The target is an SseB family protein from Lachnospiraceae.

Target sequence: MSVKINEEEKKEYIEYMLQNNTIEENLKNWKQNQNSEVLSKMLETIAAKSEECAGLILSVKSDSIPTGADNIALFSDFDGGVIHRVIDNEGKSYAMLFTSKEKFKECDDTSGIVMFIDEVFELIVDKEELDGMVMNIYKEDVVFNKFVMRVVIWLIRQASDKGKCTEVAEN

Starting minibinder: RTLIGRVLNPKNQNDRFDLLKELVERMKKLSKKEQGDIASEVLSKVDPDYEQSYAFMFKFGLSQ

Predicted complex (target, then binder):
């Protein structure tokens, strides 16, 4: 059973999904002190937000979704296209994820789609052309290789008996 | 022994997580001393970029 929502309701739902302050604080903590306890807290926080049905903005190239932070859409409105990626100094390719519209604001030449954390992590690890993702590249700039992303997926699955998150009204 | 070598130097990087997860599962059948010896060997030899995340998997996985 699905429910259609109007554009204002979609914007409100997207804002609800992007309540990621605790993730952002842990990204800052990791950049300040890269030790195992901070790593553990960061990974566990991301998994906990996934259980709360939080999402992240994925930068994409799309013909159907306008570019810019004012046009962020739900994944269900993404009708195909490619994951936008950045290449580091070693030739590694990363998808770009963002915790909020503010963090995405500088990514004005691509479109943003919001996906649940678990779904976007699984999408990225399945892409052979990607080596991982970078979260908030214009601020905290924290790189997650696929191994670390698989660890987070594993943590989420250990807690998954709490049920699946569902996008509003779309298949 | 062969599994430890693959965990340290996977032919395909996409296999790294599954290999380490398998190693952790096999380690659950061993004594705490043996678990510590294997974890120390792996952590001392693994690519430094993975050391902290491997340590996390040993800690979390063996506590399950």
């Amino acid at each position: 059973m699905s429910v259609k929502i109007n554009e204002e309701e979609k914007k409100e739902y997207i804002e609800y999904m992007l309540q990621n302050n605790t993730i952002e604080e842990n990204l800052k903590n990791w950049k300040q002190n890269q030790n195992s306890e901070v790593l553990s807290k960061m990974l566990e926080t991301i998994a906990a937000k996934s259980e709360e049905c939080a999402g992240l903005i994925l930068s994409v190239k799309s013909d159907s979704i306008p570019t810019g932070a004012d046009n962020i859409a739900l994944f269900s409105d993404f009708d195909g296209g490619v994951i936008h990626r950045v290449i580091d100094n070693e030739g590694k390719s990363y998808a770009m994820l963002f915790t909020s519209k503010e963090k995405f604001k500088e990514c004005d030449d691509t479109s943003g789609i919001v996906m649940f954390i678990d779904e976007v992590f699984e999408l990225i690890v399945d892409k052979e052309e990607l080596d991982g993702m970078v979260m908030n590249i214009y601020k905290e700039d924290v790189v997650f290789n696929k191994f670390v992303m698989r660890v987070v997926i594993w943590l989420i699955r250990q807690a998954s008996d709490k049920g699946k998150c569902t996008e509003v009204a779309e298949n | 022994r062969t599994l430890i070598g693959r965990v340290l130097n996977p032919k395909n990087q996409n296999d790294r997580f599954d290999l380490l997860k398998e190693l952790v599962e096999r380690m659950k059948k061993l004594s705490k001393k043996e678990q510590g010896d294997i974890a120390s060997e792996v952590l001392s030899k693994v690519d430094p970029d993975y050391e902290q995340s491997y340590a996390f998997m040993f800690k979390f996985g063996l506590s399950q």

Every structure here, and every gain or loss in binding, is a computed estimate rather than a measurement.

## Mutant 1: Arg16Met, Ser53Gln

Q: Are Arg16Met and Ser53Gln likely to make the binder stickier toward the target?

A: No, it is predicted to be far less sticky. In the starting design, Arg16 in helix 2 and Ser53 in helix 4 both lie against the target's Phe147. The mutant cannot be placed reliably, so its contacts are unknown. Glutamine may be too long for serine's spot, but either replacement could be responsible. The starting design remains the parent, the best design so far and the basis for the next mutant.

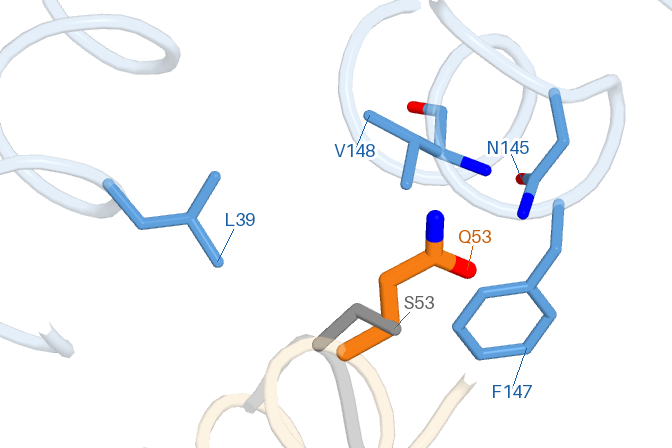
Ser53Gln laid onto the parent's pose, with the old side chain gray, the new one orange, and target residues including Phe147 and Val148 blue. The close-ups each come from a single predicted structure, whose polar contacts are dashed; the description keeps to bonds found in a majority of the models.

## Mutant 2: Asp49Glu, Phe60Tyr

Q: Could you tell me whether Asp49Glu and Phe60Tyr are likely to hurt the interaction?

A: No, they are expected to help, and this mutant becomes the parent. Both sit in helix 4. Asp49 has no steady contact, whereas the longer glutamate reaches a hydrogen bond with the target's Asn145. Tyr60 keeps phenylalanine's ring and its contacts with target Trp154, Leu155 and Gln158. The new bond is a plausible reason, though neither replacement is tested alone.

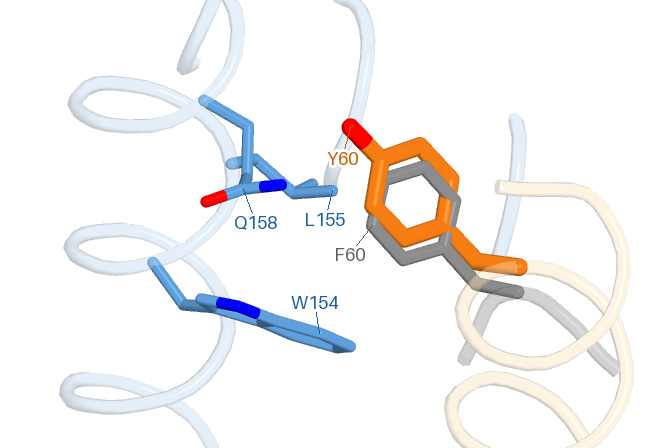
Phe60Tyr beside target Trp154, Leu155 and Gln158.

## Mutant 3: Phe17Arg, Lys21Asn, Tyr54Met

Q: Where does the mutant with Phe17Arg, Lys21Asn and Tyr54Met land relative to the parent?

A: Far below it in predicted binding, with no dependable placement. The parent's Phe17, in helix 2, nestles among target Phe147, Arg150, Val151 and Trp154. Lys21 grazes that tryptophan, and Tyr54 rests on target Phe147. Arginine at 17 would bring charge into a largely oily patch beside another arginine, although the other replacements may also contribute.

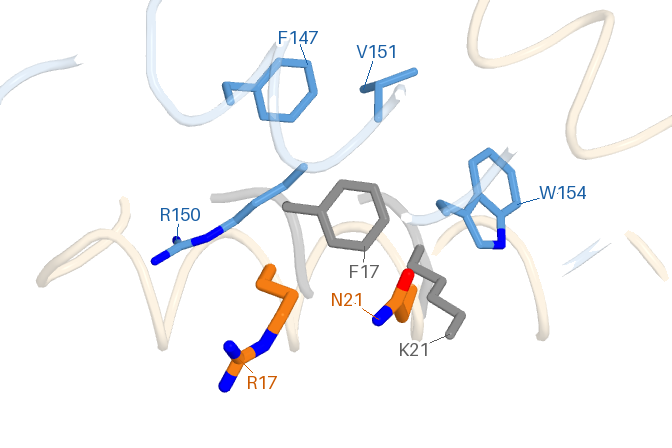
Phe17Arg and Lys21Asn laid onto the parent's pose, near target Phe147, Arg150 and Trp154.

## Mutant 4: Gln52Asn, Tyr54Trp, Tyr60Ile

Q: Should Gln52Asn, Tyr54Trp and Tyr60Ile make the binder stickier?

A: No, predicted binding is much weaker, and no clear pose emerges. In the parent, Gln52 hydrogen-bonds to the backbone of target Gln34, Tyr54 meets target Phe147, and Tyr60 lies against target Trp154, Leu155 and Gln158. A shorter amide, a bulkier ring and a lost ring could each disturb the fit of helix 4.

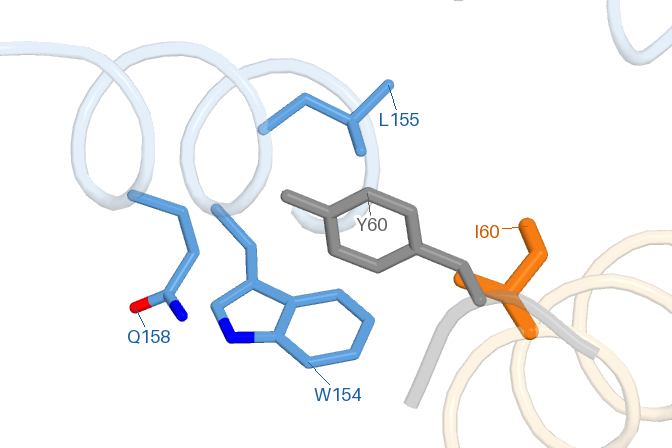
Tyr60Ile laid onto the parent's pose, with target Trp154, Leu155 and Gln158.

## Mutant 5: Phe17Asp

Q: Is Phe17Asp likely to hurt the interaction?

A: Yes, the predicted damage is severe, and the binder has no convincing position on the target. This lone replacement shows how much position 17 matters. Aspartate might seem a partner for target Arg150, but a short, charged side chain probably cannot stand in for a ring covering target Phe147, Val151 and Trp154.

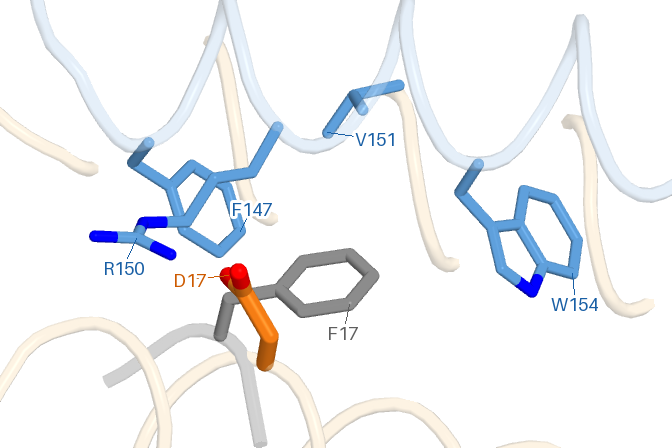
Phe17Asp with target Phe147, Arg150, Val151 and Trp154.

## Mutant 6: Asn14Met, Lys21Ser, Tyr50Glu

Q: Where do Asn14Met, Lys21Ser and Tyr50Glu leave the design?

A: Far below the parent in the prediction, with its pose unresolved. The parent has a backbone hydrogen bond between Asn14 and target Arg150, a glancing contact between Lys21 and target Trp154, and Tyr50 against target Phe147. Trading Tyr50's ring for a charge beside that nonpolar residue is a reasonable suspect, though unproven.

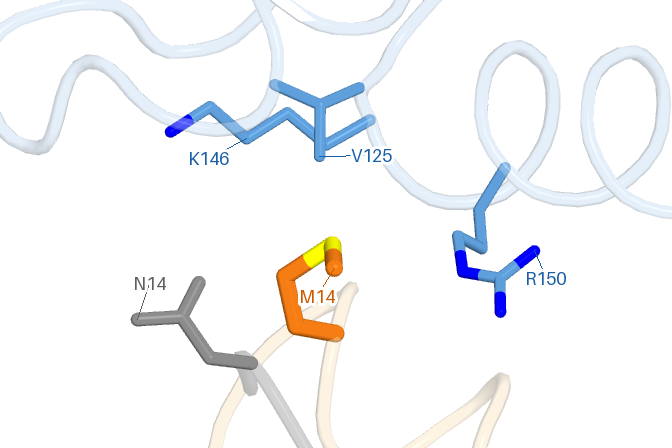
Asn14Met near target Val125, Lys146 and Arg150.

## Mutant 7: Phe17Met, Ser53Thr

Q: Are Phe17Met and Ser53Thr likely to tighten the binder's hold?

A: No, the computed hold is far weaker. Yet Met17 touches the same target residues as phenylalanine, and Thr53 still meets target Phe147. Elsewhere, the binder's Met57 loses that residue while its Gln13 gains it, along with target Lys146. The contacts do not readily explain so large a drop. Flexible methionine may fit less snugly than a flat ring, or branched threonine may crowd its neighbours.

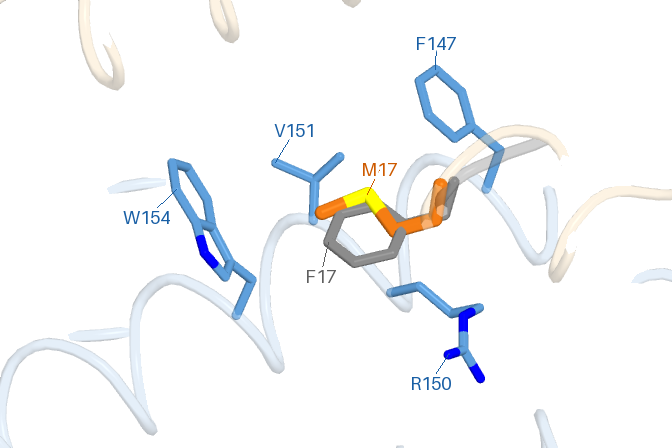
Phe17Met among target Phe147, Arg150, Val151 and Trp154.

## Mutant 8: Met57Phe

Q: Would you expect Met57Phe to hurt the interaction?

A: Yes, it is predicted to weaken binding. Met57, in helix 4, reaches target Phe147, Val151 and Trp154, while phenylalanine keeps only Trp154. A gained contact between binder Gln52 and target Trp30 does not compensate. Methionine can probably bend into a space that a rigid ring cannot enter.

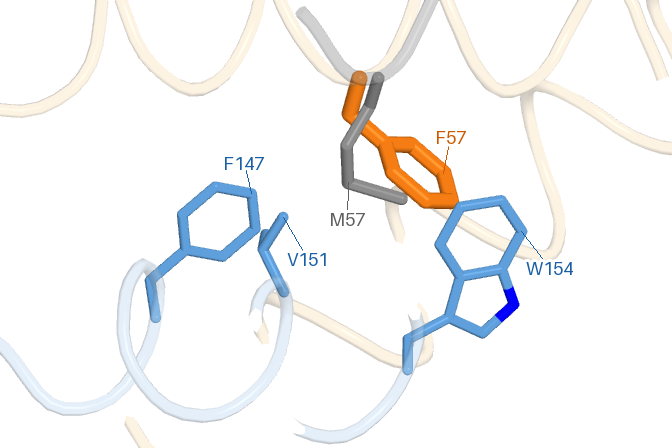
Met57Phe beside target Phe147, Val151 and Trp154.

## Mutant 9: Gln13Asp

Q: Where does Gln13Asp land relative to the parent?

A: Far above it in predicted binding, making this the new parent. Gln13, in helix 2, has no lasting contact, but aspartate settles against target Lys146 and Phe147. Nearby, binder Asn14 trades its backbone bond with target Arg150 for hydrogen bonds to that arginine and the backbone of target Val125. Binder Asp18 also regains the salt bridge to Arg150 that it has in the starting design. A short, negative side chain may suit this positive patch and help seat the helix.

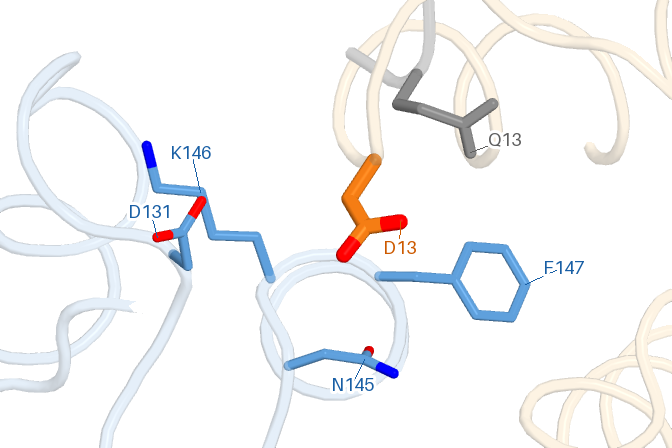
Gln13Asp with target Asp131, Asn145, Lys146 and Phe147.

## Mutant 10: Phe17Met, Met57Val

Q: Are Phe17Met and Met57Val likely to give a stickier binder?

A: No, it is modelled as much less sticky. Met17 again keeps phenylalanine's partners, but the shorter Val57 no longer reaches target Phe147. Binder Lys21 also ends up near target Arg150, a like charge, and binder Gln64 loses a hydrogen bond to target Lys162. Looser packing and repulsion could both contribute.

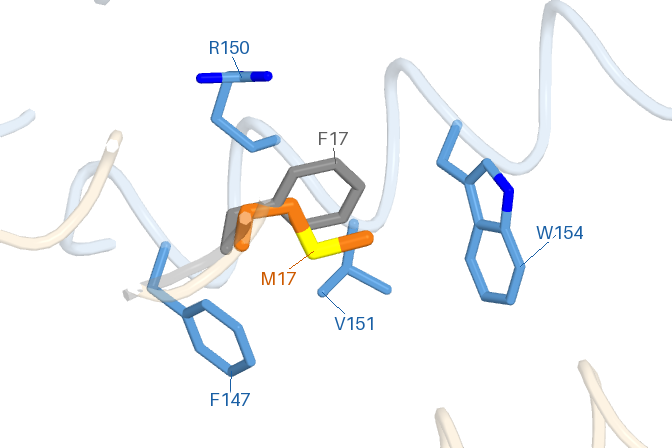
Phe17Met surrounded by target Phe147, Arg150, Val151 and Trp154.

## Mutant 11: Ala39Ile, Lys45Arg, Gln64Asn

Q: Could you say whether Ala39Ile, Lys45Arg and Gln64Asn are likely to do harm?

A: Yes, predicted binding falls. Positions 39 and 45, in helix 3, have no steady target contact before or after. At the binder's tail, shortening Gln64 to asparagine loses the hydrogen bond to target Lys162. That may explain the decline, though effects on the binder's own fold remain possible.

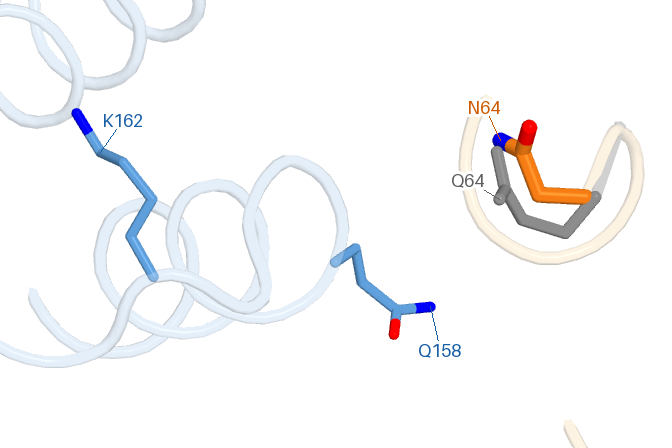
Gln64Asn near target Gln158 and Lys162.

## Mutant 12: Asp18Asn, Tyr50Thr, Tyr60His

Q: How does the mutant with Asp18Asn, Tyr50Thr and Tyr60His compare with the parent?

A: It is computed to fall far below, without a trustworthy pose. Asn18 lacks the charge for a salt bridge with target Arg150, Thr50 has no ring to lay on target Phe147, and His60 offers target Trp154 and Leu155 a smaller, more polar ring. Any of these could be costly.

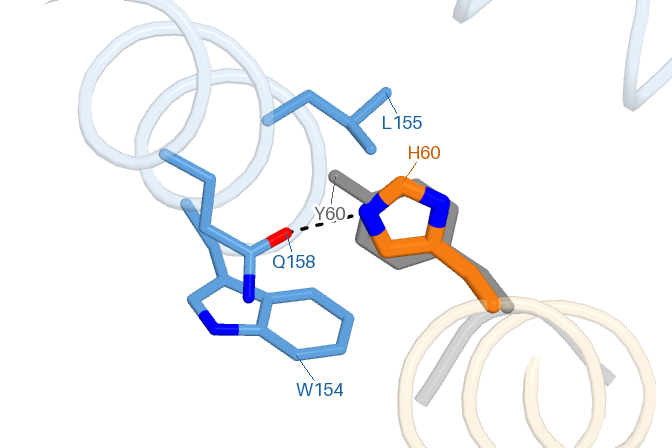
Tyr60His beside target Trp154, Leu155 and Gln158.

## Mutant 13: Arg1Met, Lys29Pro, Gln52Leu

Q: Should Arg1Met, Lys29Pro and Gln52Leu make the binder stickier?

A: Yes, it is predicted to be stickier, and all three pass into the new parent. Leu52 gives up glutamine's bond to the backbone of target Gln34, but keeps target Asn35 and adds Trp30 and Ser36. The gain comes even though binder Gln64 loses its bond to target Lys162. Nonpolar contact with the tryptophan is a plausible cause, but positions 1 and 29, in loops without steady target contact, could act indirectly.

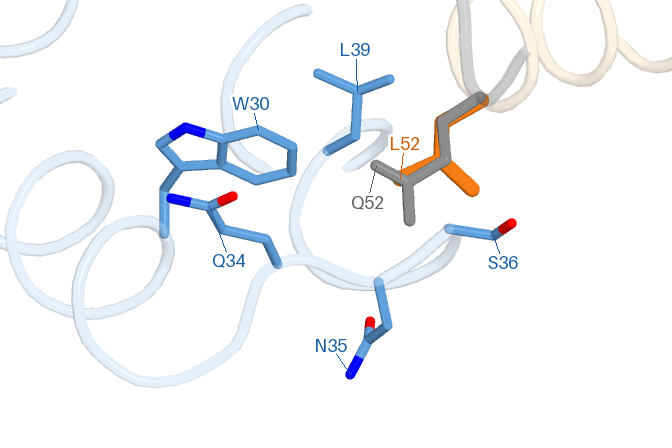
Gln52Leu with target Trp30, Gln34, Asn35 and Ser36.

## Mutant 14: Phe17Glu

Q: Is Phe17Glu likely to damage the interaction?

A: Yes, predicted binding drops steeply, leaving the pose uncertain. Glutamate reaches farther than aspartate, yet it too replaces the ring with a charge. Any attraction to target Arg150 seems unable to repay the lost nonpolar contact with target Phe147, Val151 and Trp154.

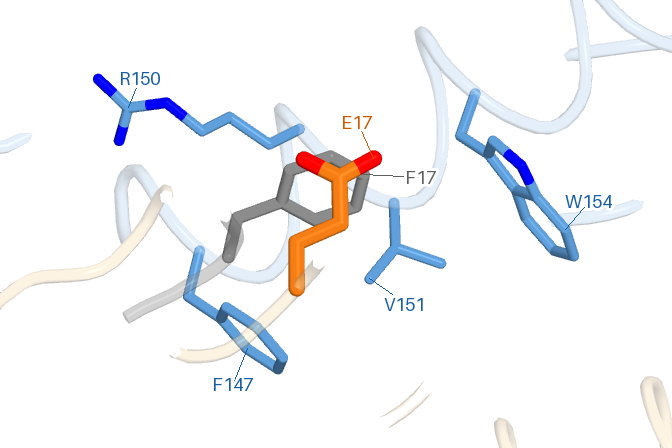
Phe17Glu near target Phe147, Arg150, Val151 and Trp154.

## Mutant 15: Asp13Tyr, Leu52Phe, Ser53Ala

Q: Where does the combination of Asp13Tyr, Leu52Phe and Ser53Ala land?

A: Far below the parent in modelled binding. Tyr13 keeps target Lys146 but exchanges Phe147 for Arg150, and it bonds to the backbone of target Val125 while binder Asn14 loses that bond. Phe52 adds target Gln34, and Ala53 retains target Phe147. Losing aspartate's charge and compact shape may outweigh the new contacts, though the replacements cannot be separated.

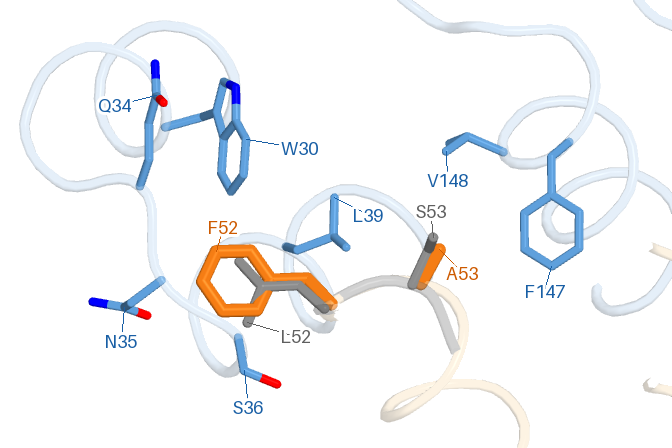
Leu52Phe and Ser53Ala with target Trp30, Gln34, Asn35 and Phe147.

## Mutant 16: Leu52Asn, Tyr60Val

Q: Are Leu52Asn and Tyr60Val likely to strengthen the binder's grip?

A: No, the expected grip is weaker. Asn52 loses target Trp30, and Val60 falls short of target Gln158. Binder Met57 also slips off target Val151, while binder Asp13 picks up target Asn145. Thinner packing along helix 4 probably accounts for the loss.

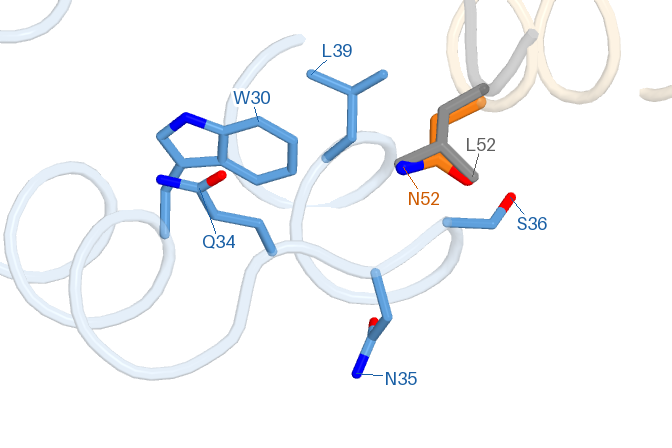
Leu52Asn beside target Trp30, Asn35 and Ser36.

## What this target wants

The best design is mutant 13, predicted to bind far better than the start. It carries Arg1Met, Gln13Asp, Lys29Pro, Asp49Glu, Gln52Leu and Phe60Tyr.

Final sequence: MTLIGRVLNPKNDNDRFDLLKELVERMKPLSKKEQGDIASEVLSKVDPEYELSYAFMFKYGLSQ

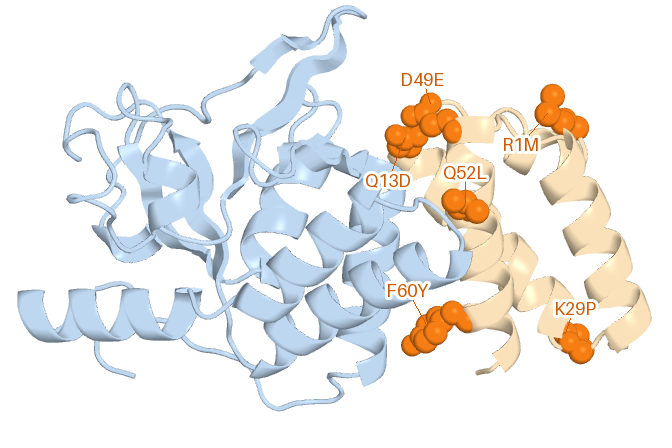
The final complex, with the target pale blue, the binder pale orange, and side chains that differ from the start as orange spheres.

The predictions favor a closely fitted nonpolar face over the target's Phe147, Val151, Trp154 and Leu155. On the binder, that means phenylalanine at 17 and flexible methionine at 57. Tyrosines at 50, 54 and 60 and serine at 53 also look worth keeping, though they change only alongside other residues. Phe56 belongs to this face but is untested.

Around that core, they favor aspartate at 13 beside target Lys146, with Asn14 and Asp18 engaging target Arg150. More tentatively, they favor glutamate at 49 to reach target Asn145 and leucine at 52 to meet target Trp30.

They argue most clearly against a charge of either sign at 17 and against phenylalanine at 57. Both mutants with methionine at 17 also fare poorly, a reminder that touching the same target residues does not guarantee the same predicted binding.